Shaping a nanobody against a 2EXR domain-containing protein

A helical glutamate, ringed by basic side chains of the starting nanobody, marks this site on a 2EXR domain-containing protein from Pleosporales. Every structure and binding change here is a computed prediction, not an experimental observation.

The target sequence: MTVEPRTVNAELTHQTPTDREYYLISSTLVPAVLQACREAQNHGLYQKAFSELAVHGHGAQYVWVDFATDTIDIGESMFDSFKPVASSIQHLRFAREMQAEWFYHTEVEDVKYFVNAKEIWVVPLDGLFSCVGATEEHYWPCGDESVFFIDPDNRERVFRGPDGEDEIDTMYGPKEGMSR

The starting nanobody: QVQLQESGGGTVQPGGSLKLSCSAAPEGGVRIFIMGWFRQAPGQEREFVAGIRLKRGKAYYADSVKGRFTISRDNAMNAVYLQMNSVKAEDTAVYYCAAFLRYSWYLTSSTANYWGQGTQVTVSS

The two are predicted to dock like this:
């Protein structure tokens, strides 16, 4: 098994909607080479990560990650909860309603914690067009050209940076007859 | 709060030209994402004419004005301009400047955050 880039899910969840304690989960399978040989774990690029977010007895206690190549998909987990480990993440993916008031005005500023992010992948849950303006309106520590927008209705369709926003805007932007 | 002030309205002959201006005075760090123009003829609903993204300069036009009107911006002056060429009688309306505080799903009169007082444009032979 050579190092291929993969997406690693690392999320914080709770057992019930009223539970205020969150714990780490991951839906990503452990690489097969690590399951077969414990000694390789000490010398490979994969490391046990995110133990700072774990709660003993609940969910995962760590996630196997190669930070140099793996994209870390935190889903809808709060950015502030990832602050203790944010500087380790080089390839970030998250999902949000981009035009939701709390995200737009407040939570999006916490993206600054990912100071070593080389790429940021955004899944706009309120639709692809919600990403138009994102590189103008928000700060991206990876730089505007390294922000990627994933079509939530076709996760293989990806748009890159300000030019990608222009493509989206052309497809969905205002046209005559839309003034109502 | 954003104060919008239009100028440049008046009477023009069919086929002629007119330039409208709108200056913005935002308060308290308010950021304007898009500025644009709407118009309202007597007995009609207010309709979108043109808009421009202030940072990137991308312009949007109603089909009825494409090729005849040009929107431009001057960020140093906090202003946008509507150059109206080859005007027609149908262009007679009150023209309103509008400001949008972020990219909305559609540029409509219901999504605009701030309005100017309007400036009359009359196309008469």
């Amino acid at each position: 098994m050579t190092v291929e880039p993969r997406t690693v899910n690392a999320e914080l969840t709770h057992q019930t909607p009223t539970d205020r304690e969150y714990y780490l989960i991951s839906s990503t399978l452990v690489p097969a080479v690590l399951q077969a040989c414990r000694e390789a774990q000490n010398h490979g690029l994969y490391q046990k990560a995110f133990s700072e977010l774990a709660v003993h007895g609940h969910g995962a206690q760590y996630v196997w990650v190669d930070f140099a190549t793996d994209t870390i998909d935190i889903g809808e987990s709060m950015f502030d909860s990832f602050k203790p480990v944010a500087s380790s993440i080089q390839h970030l993916r998250f999902a949000r309603e981009m035009q939701a008031e709390w995200f737009y005005h407040t939570e999006v500023e916490d993206v600054k914690y990912f100071v070593n992010a080389k790429e940021i992948w955004v899944v706009p849950l309120d639709g692809l067009f919600s990403c138009v303006g994102a590189t103008e309106e928000h700060y991206w520590p990876c730089g505007d050209e390294s922000v990627f927008f994933i079509d939530p209705d076709n996760r293989e369709r990806v748009f890159r940076g300000p030019d990608g926003e222009d493509e989206i805007d052309t497809m969905y932007g205002p046209k005559e007859g839309m003034s109502r | 709060q954003v104060q919008l002030q239009e100028s440049g309205g008046g009477t023009v002959q069919p086929g002629g030209s007119l330039k409208l201006s709108c200056s913005a005075a935002p308060e308290g760090g308010v950021r304007i994402f898009i500025m644009g123009w709407f118009r309202q003829a007597p007995g009609q609903e207010r309709e979108f004419v043109a808009g421009i993204r202030l940072k990137r300069g991308k312009a949007y036009y109603a089909d009825s004005v494409k090729g005849r009107f040009t929107i431009s911006r001057d960020n140093a002056m906090n202003a946008v301009y509507l150059q109206m060429n080859s005007v027609k009688a149908e262009d007679t309306a009150v023209y309103y400047c509008a400001a949008f505080l972020r990219y909305s799903w559609y540029l409509t009169s219901s999504t605009a955050n701030y309005w100017g007082q309007g400036t009359q444009v009359t196309v008469s032979s």

Numbering runs sequentially along each chain, without an antibody scheme. That glutamate is the target's Glu136. Each round is compared with the working design, the best so far, and all substitutions are in the binder.

What happens when arginine 102 to tyrosine is made in CDR3? It is predicted to weaken binding. Arg102 forms a salt bridge with target Glu101, hydrogen-bonds to the Gln99 backbone and rests against Tyr104. With tyrosine the complex cannot be placed reliably, perhaps because the charge pairing is gone.

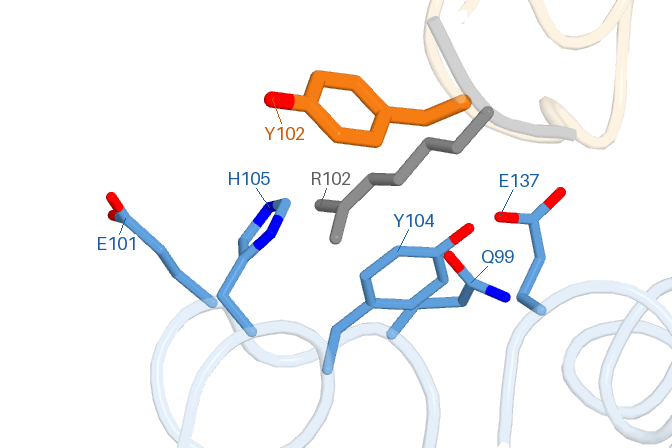
Arginine 102 to tyrosine near target Gln99, Glu101 and Tyr104, with the old side chain gray, the new one orange and target residues blue. These views use one predicted model apiece and draw its polar contacts as dashes; some don't hold up in repeat predictions, and the text doesn't count them.

Does leucine 54 to arginine, in CDR2, make a difference? It is predicted to be neutral. Neither side chain keeps hold of the target, so the added charge apparently finds no partner, although binder Lys55 gains a hydrogen bond to the target's Glu136 backbone.

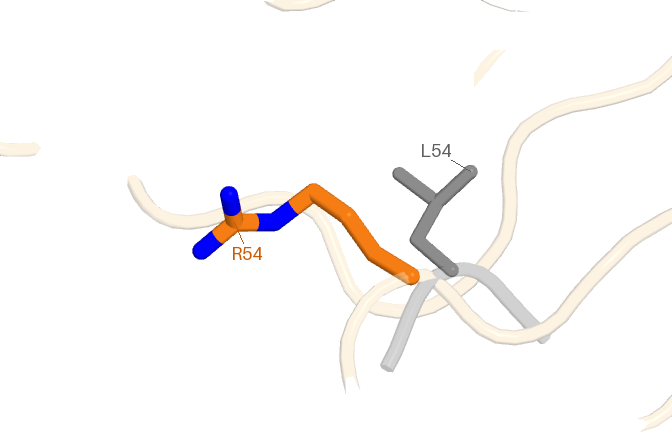
Leucine 54 to arginine, with no target residue near enough to draw.

What about threonine 108 to serine, in CDR3? The variant scores level with the working design. Threonine makes no lasting contact, and serine only grazes target Met178.

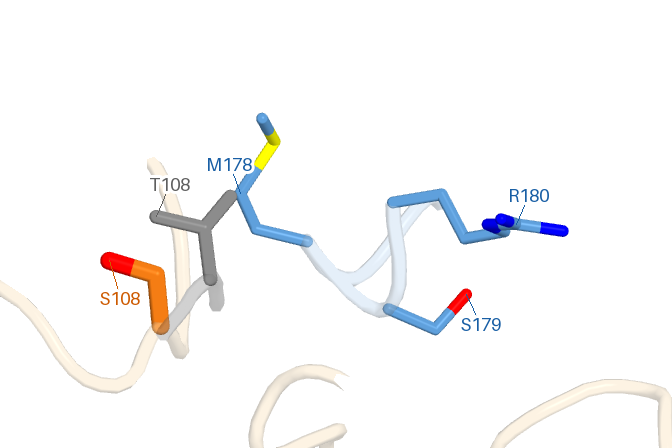
Threonine 108 to serine near target Met178, Ser179 and Arg180.

How does lysine 55 to leucine fare in CDR2? The predicted effect is neutral. Both side chains lie against target Glu136, suggesting that this contact does not need a positive charge.

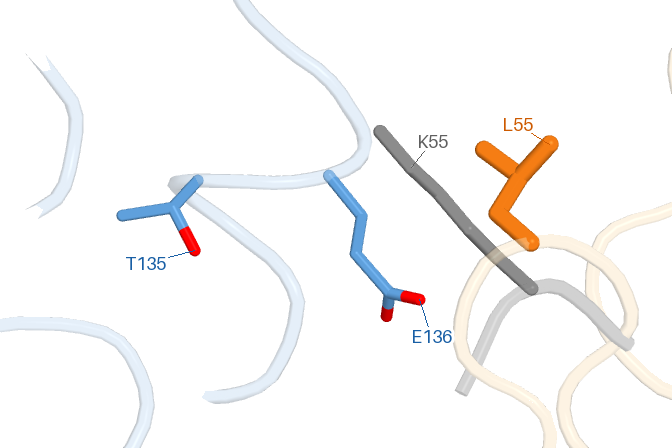
Lysine 55 to leucine beside target Thr135 and Glu136.

What comes of leucine 101 to threonine, in CDR3? It is predicted to strengthen binding and enters the working design. Either residue only brushes target Tyr104, so the effect may be indirect. Binder Phe48, Arg56 and Tyr103 gain packing against target Gly177, Asp166 and Gly133, respectively, while Arg56 leaves target Glu136 and Arg53 loses its salt bridge to Glu165.

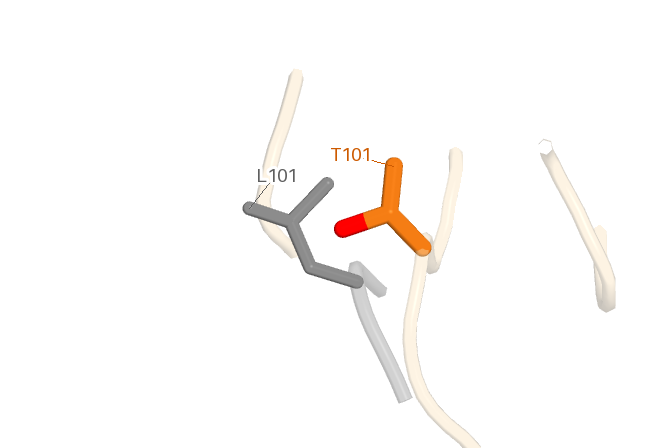
Leucine 101 to threonine, with no target residue within drawing range.

What if lysine 55 to arginine accompanies tryptophan 105 to glutamate? Together they are predicted to be neutral and are not kept. Arg55 stays against target Glu136 and adds a salt bridge to Asp144, while in CDR3 Glu105 takes over tryptophan's contact with target Phe129. The two effects could be small or could cancel.

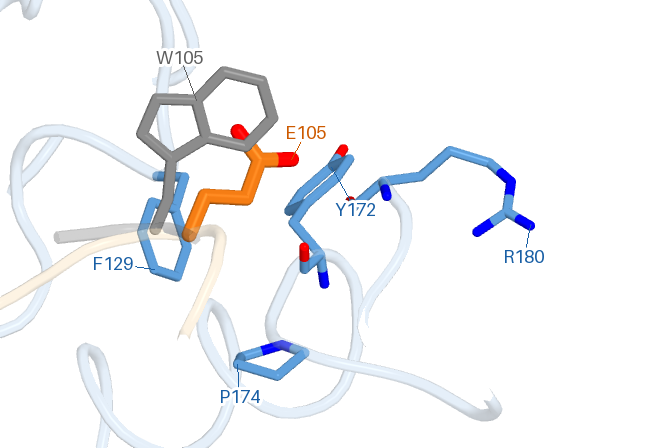
Tryptophan 105 to glutamate near target Phe129, Pro174 and Arg180.

How do arginine 53 to glycine and arginine 102 to asparagine do together? They score far below the working design. Arg53, in CDR2, pairs with target Asp166, and Arg102 with Glu101. Neither replacement can form a salt bridge, and no dependable binding arrangement emerges, though the blame cannot be divided between them.

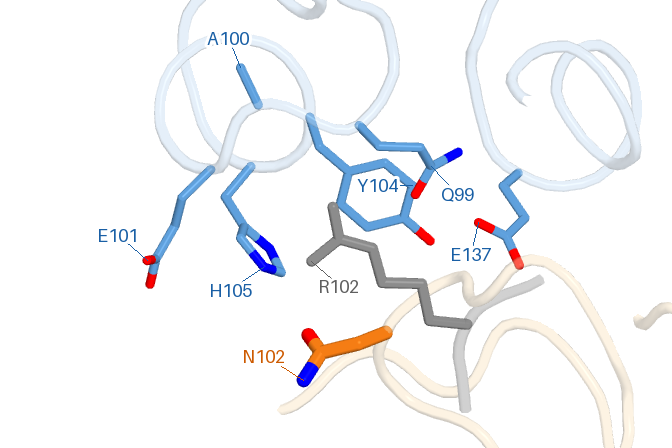
Arginine 102 to asparagine near target Gln99, Glu101 and Tyr104.

What does arginine 56 to serine do in CDR2? It is predicted to be strongly deleterious. Arg56 lies against target Pro162 and forms salt bridges with Asp163 and Asp166. Serine, short and uncharged, probably cannot serve this acidic patch, and the binder's placement becomes uncertain.

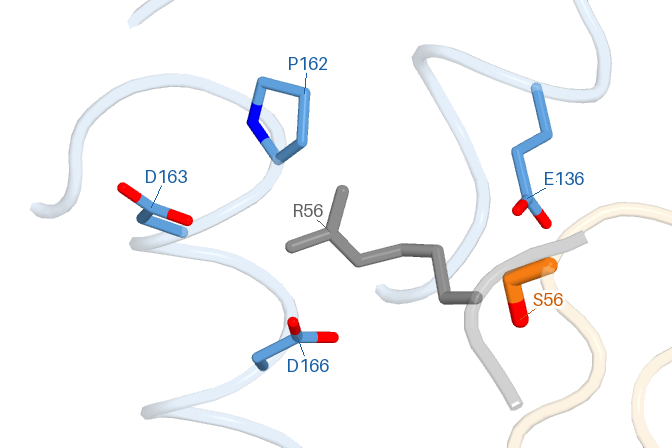
Arginine 56 to serine near target Pro162, Asp163 and Asp166.

What follows from arginine 102 to glycine with tyrosine 103 to leucine? Predicted binding weakens greatly, leaving no trustworthy docked structure. Tyr103 normally covers target Val132, Gly133, Glu136 and Glu137, hydrogen-bonding to both glutamates. Leucine lacks its ring and hydroxyl, while glycine removes the arginine side chain that reaches target Glu101. Either loss could be responsible.

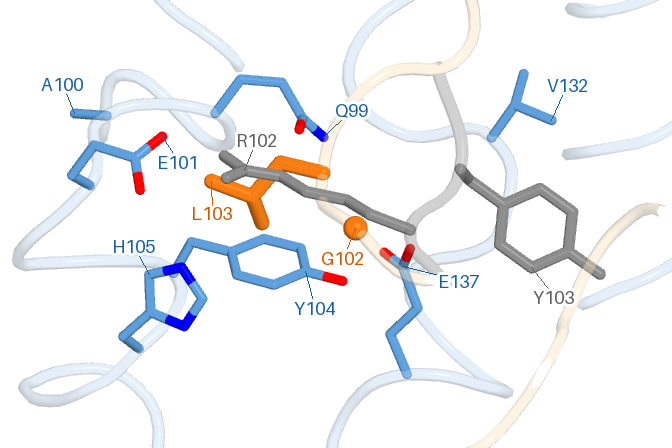
Arginine 102 to glycine and tyrosine 103 to leucine, laid onto the earlier design's pose near target Glu101, Val132 and Glu137.

And arginine 31 to threonine with tyrosine 103 to lysine? This pair scores far below the working design. Arg31, in CDR1, hydrogen-bonds to the target's Glu136 backbone, which threonine may be too short to reach. Lysine might seem suited to the nearby glutamates, but it lacks tyrosine's flat packing surface. The complex is too uncertain to reveal new contacts, and neither substitution is tested alone.

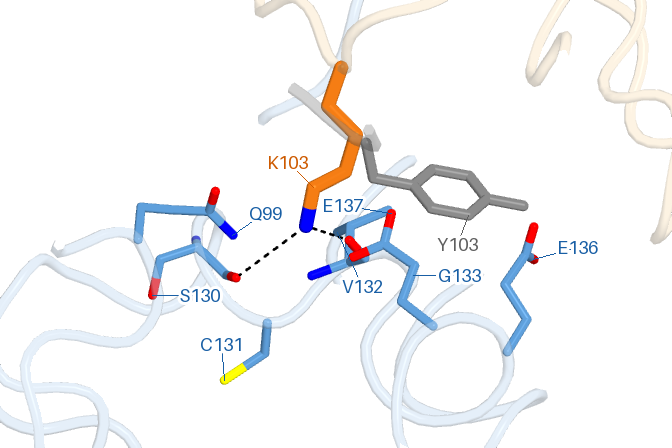
Tyrosine 103 to lysine near target Val132, Gly133, Glu136 and Glu137.

Where do tryptophan 105 to aspartate and tyrosine 106 to phenylalanine lead? They are predicted to be beneficial, and both join the working design. Asp105 gives up tryptophan's contact with target Phe129, while Phe106 settles against Met178, where tyrosine only skimmed Pro174. Binder Arg53 and Lys55 also gain salt bridges to target Glu165 and Asp144, though Arg31 loses its hydrogen bond. Methionine suits a nonpolar ring, but the credit belongs to the pair.

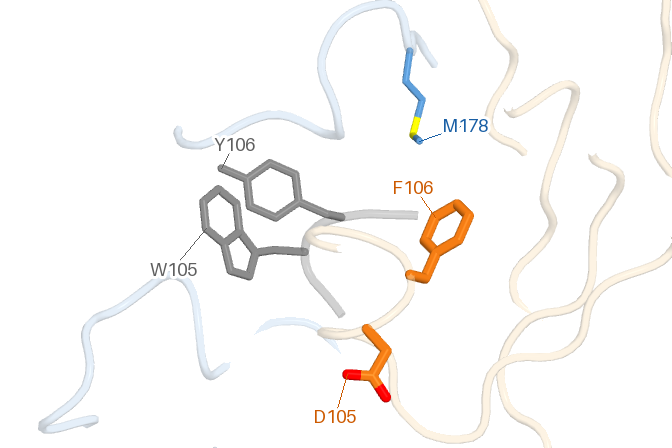
Tryptophan 105 to aspartate and tyrosine 106 to phenylalanine near target Met178, with the old binder laid onto the new pose.

What is the effect of arginine 56 to serine alongside phenylalanine 106 to tyrosine? Binding is predicted to weaken sharply. Ser56 loses arginine's contacts with target Glu136, Pro162 and Asp166, and Tyr106 meets target Arg180 instead of Met178. Since serine alone scores so poorly in an earlier round, it may account for much of the drop.

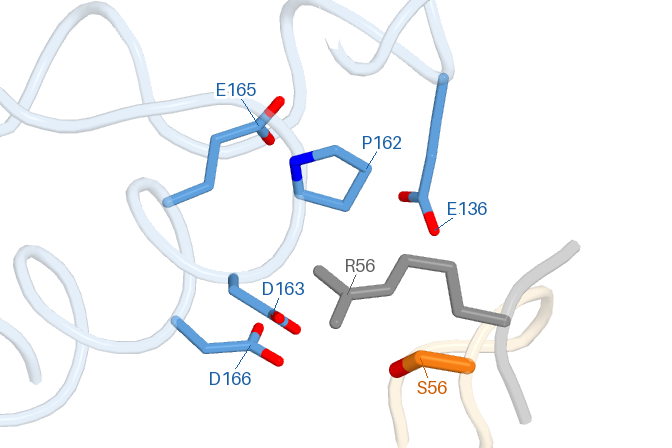
Arginine 56 to serine near target Glu136, Pro162 and Asp166.

How about threonine 108 to tryptophan? It scores above the working design and is carried forward. Threonine by now touches target Phe129, and tryptophan extends that contact to Gln99 and Ser130. Its broad ring probably covers surface that threonine and serine are too small to span. Elsewhere, binder Lys58 trades a salt bridge with target Asp166 for a hydrogen bond to Thr170.

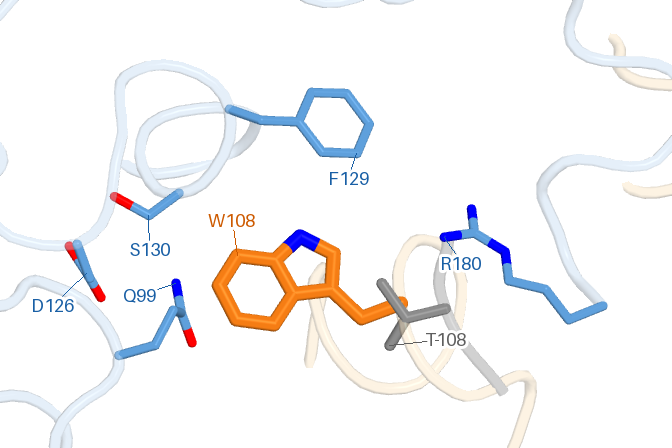
Threonine 108 to tryptophan beside target Gln99, Phe129 and Ser130.

What does arginine 102 to tyrosine do in this background? It is predicted to be strongly deleterious. Arg102 now hydrogen-bonds to target Gln99 and His105 besides pairing with Glu101 and leaning on Tyr104. A neutral ring seems unable to replace that network, and the binder again has no reliable placement.

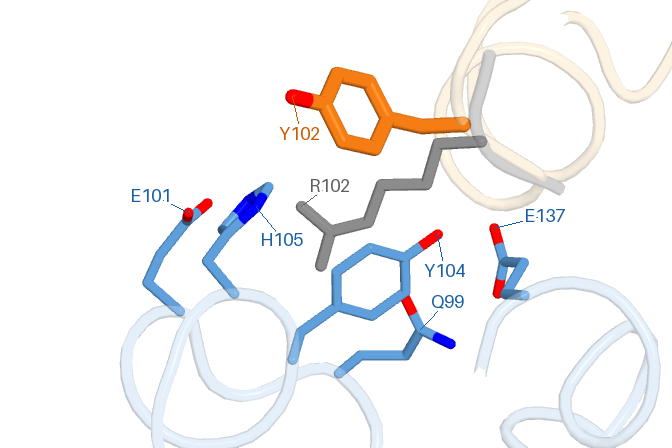
Arginine 102 to tyrosine near target Gln99, Glu101, Tyr104 and His105.

Does phenylalanine 106 to serine change anything? It is predicted to weaken binding greatly. Neither residue holds a stable target contact at this stage, so direct contacts do not explain it. The binder shifts, however: its Ser104 loses a hydrogen bond to target Gln99, and its Leu107 leaves Phe129 and Val132. The ring may support the shape of CDR3.

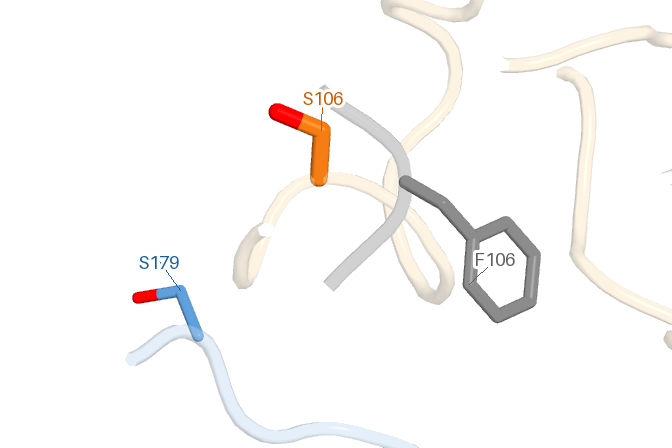
Phenylalanine 106 to serine near target Ser179.

What results from phenylalanine 33 to leucine with arginine 102 to tyrosine? The variant scores far below the working design, with no credible bound arrangement. Phe33, in CDR1, rests on target Glu136 and Glu137, and leucine offers less surface. Yet Tyr102 alone causes a large predicted loss, so the cost of leucine remains unknown.

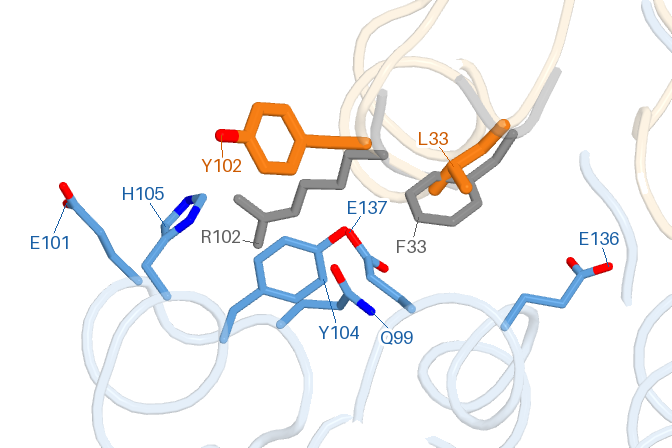
Phenylalanine 33 to leucine and arginine 102 to tyrosine near target Glu101, Glu136 and Glu137.

The best design overall scores far above the start and has a confidently modelled interface. It carries leucine 101 to threonine, tryptophan 105 to aspartate, tyrosine 106 to phenylalanine and threonine 108 to tryptophan.

Its sequence: QVQLQESGGGTVQPGGSLKLSCSAAPEGGVRIFIMGWFRQAPGQEREFVAGIRLKRGKAYYADSVKGRFTISRDNAMNAVYLQMNSVKAEDTAVYYCAAFTRYSDFLWSSTANYWGQGTQVTVSS

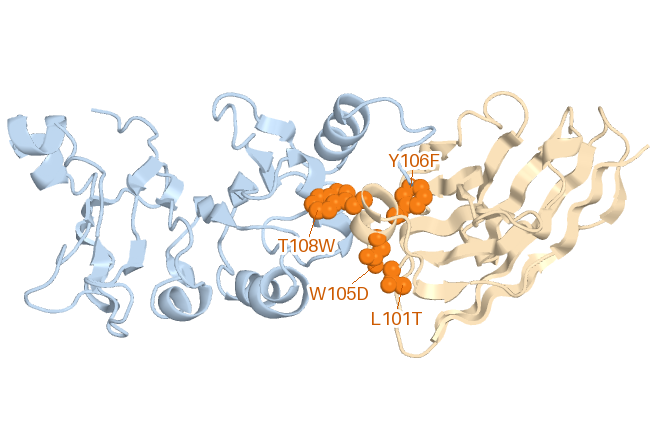
The final complex, with the target pale blue, the binder pale orange and the changed side chains as orange spheres.

What, then, does this target want? The predictions favor long, positive side chains facing its acidic helices, above all binder Arg102 at target Glu101 and binder Arg56 at Asp163 and Asp166. Binder Arg53 pairs with target Glu136 and Asp166, while Lys58 and Tyr60 engage Asp169. Binder Arg31, Phe33 and Tyr103 gather around target Glu136 and, like Arg53, look worth keeping, although they are only replaced in pairs of substitutions.

Near target Phe129, the predictions favor nonpolar coverage from binder Leu107 and a large aromatic at 108, along with threonine at 101 and phenylalanine at 106, introduced with aspartate at 105. Binder positions 54 and 55 appear tolerant, and extra charge at 54 brings no predicted gain. They argue against removing the arginines at 56 and 102, or shrinking 106 to serine even when its ring makes no lasting contact with the target.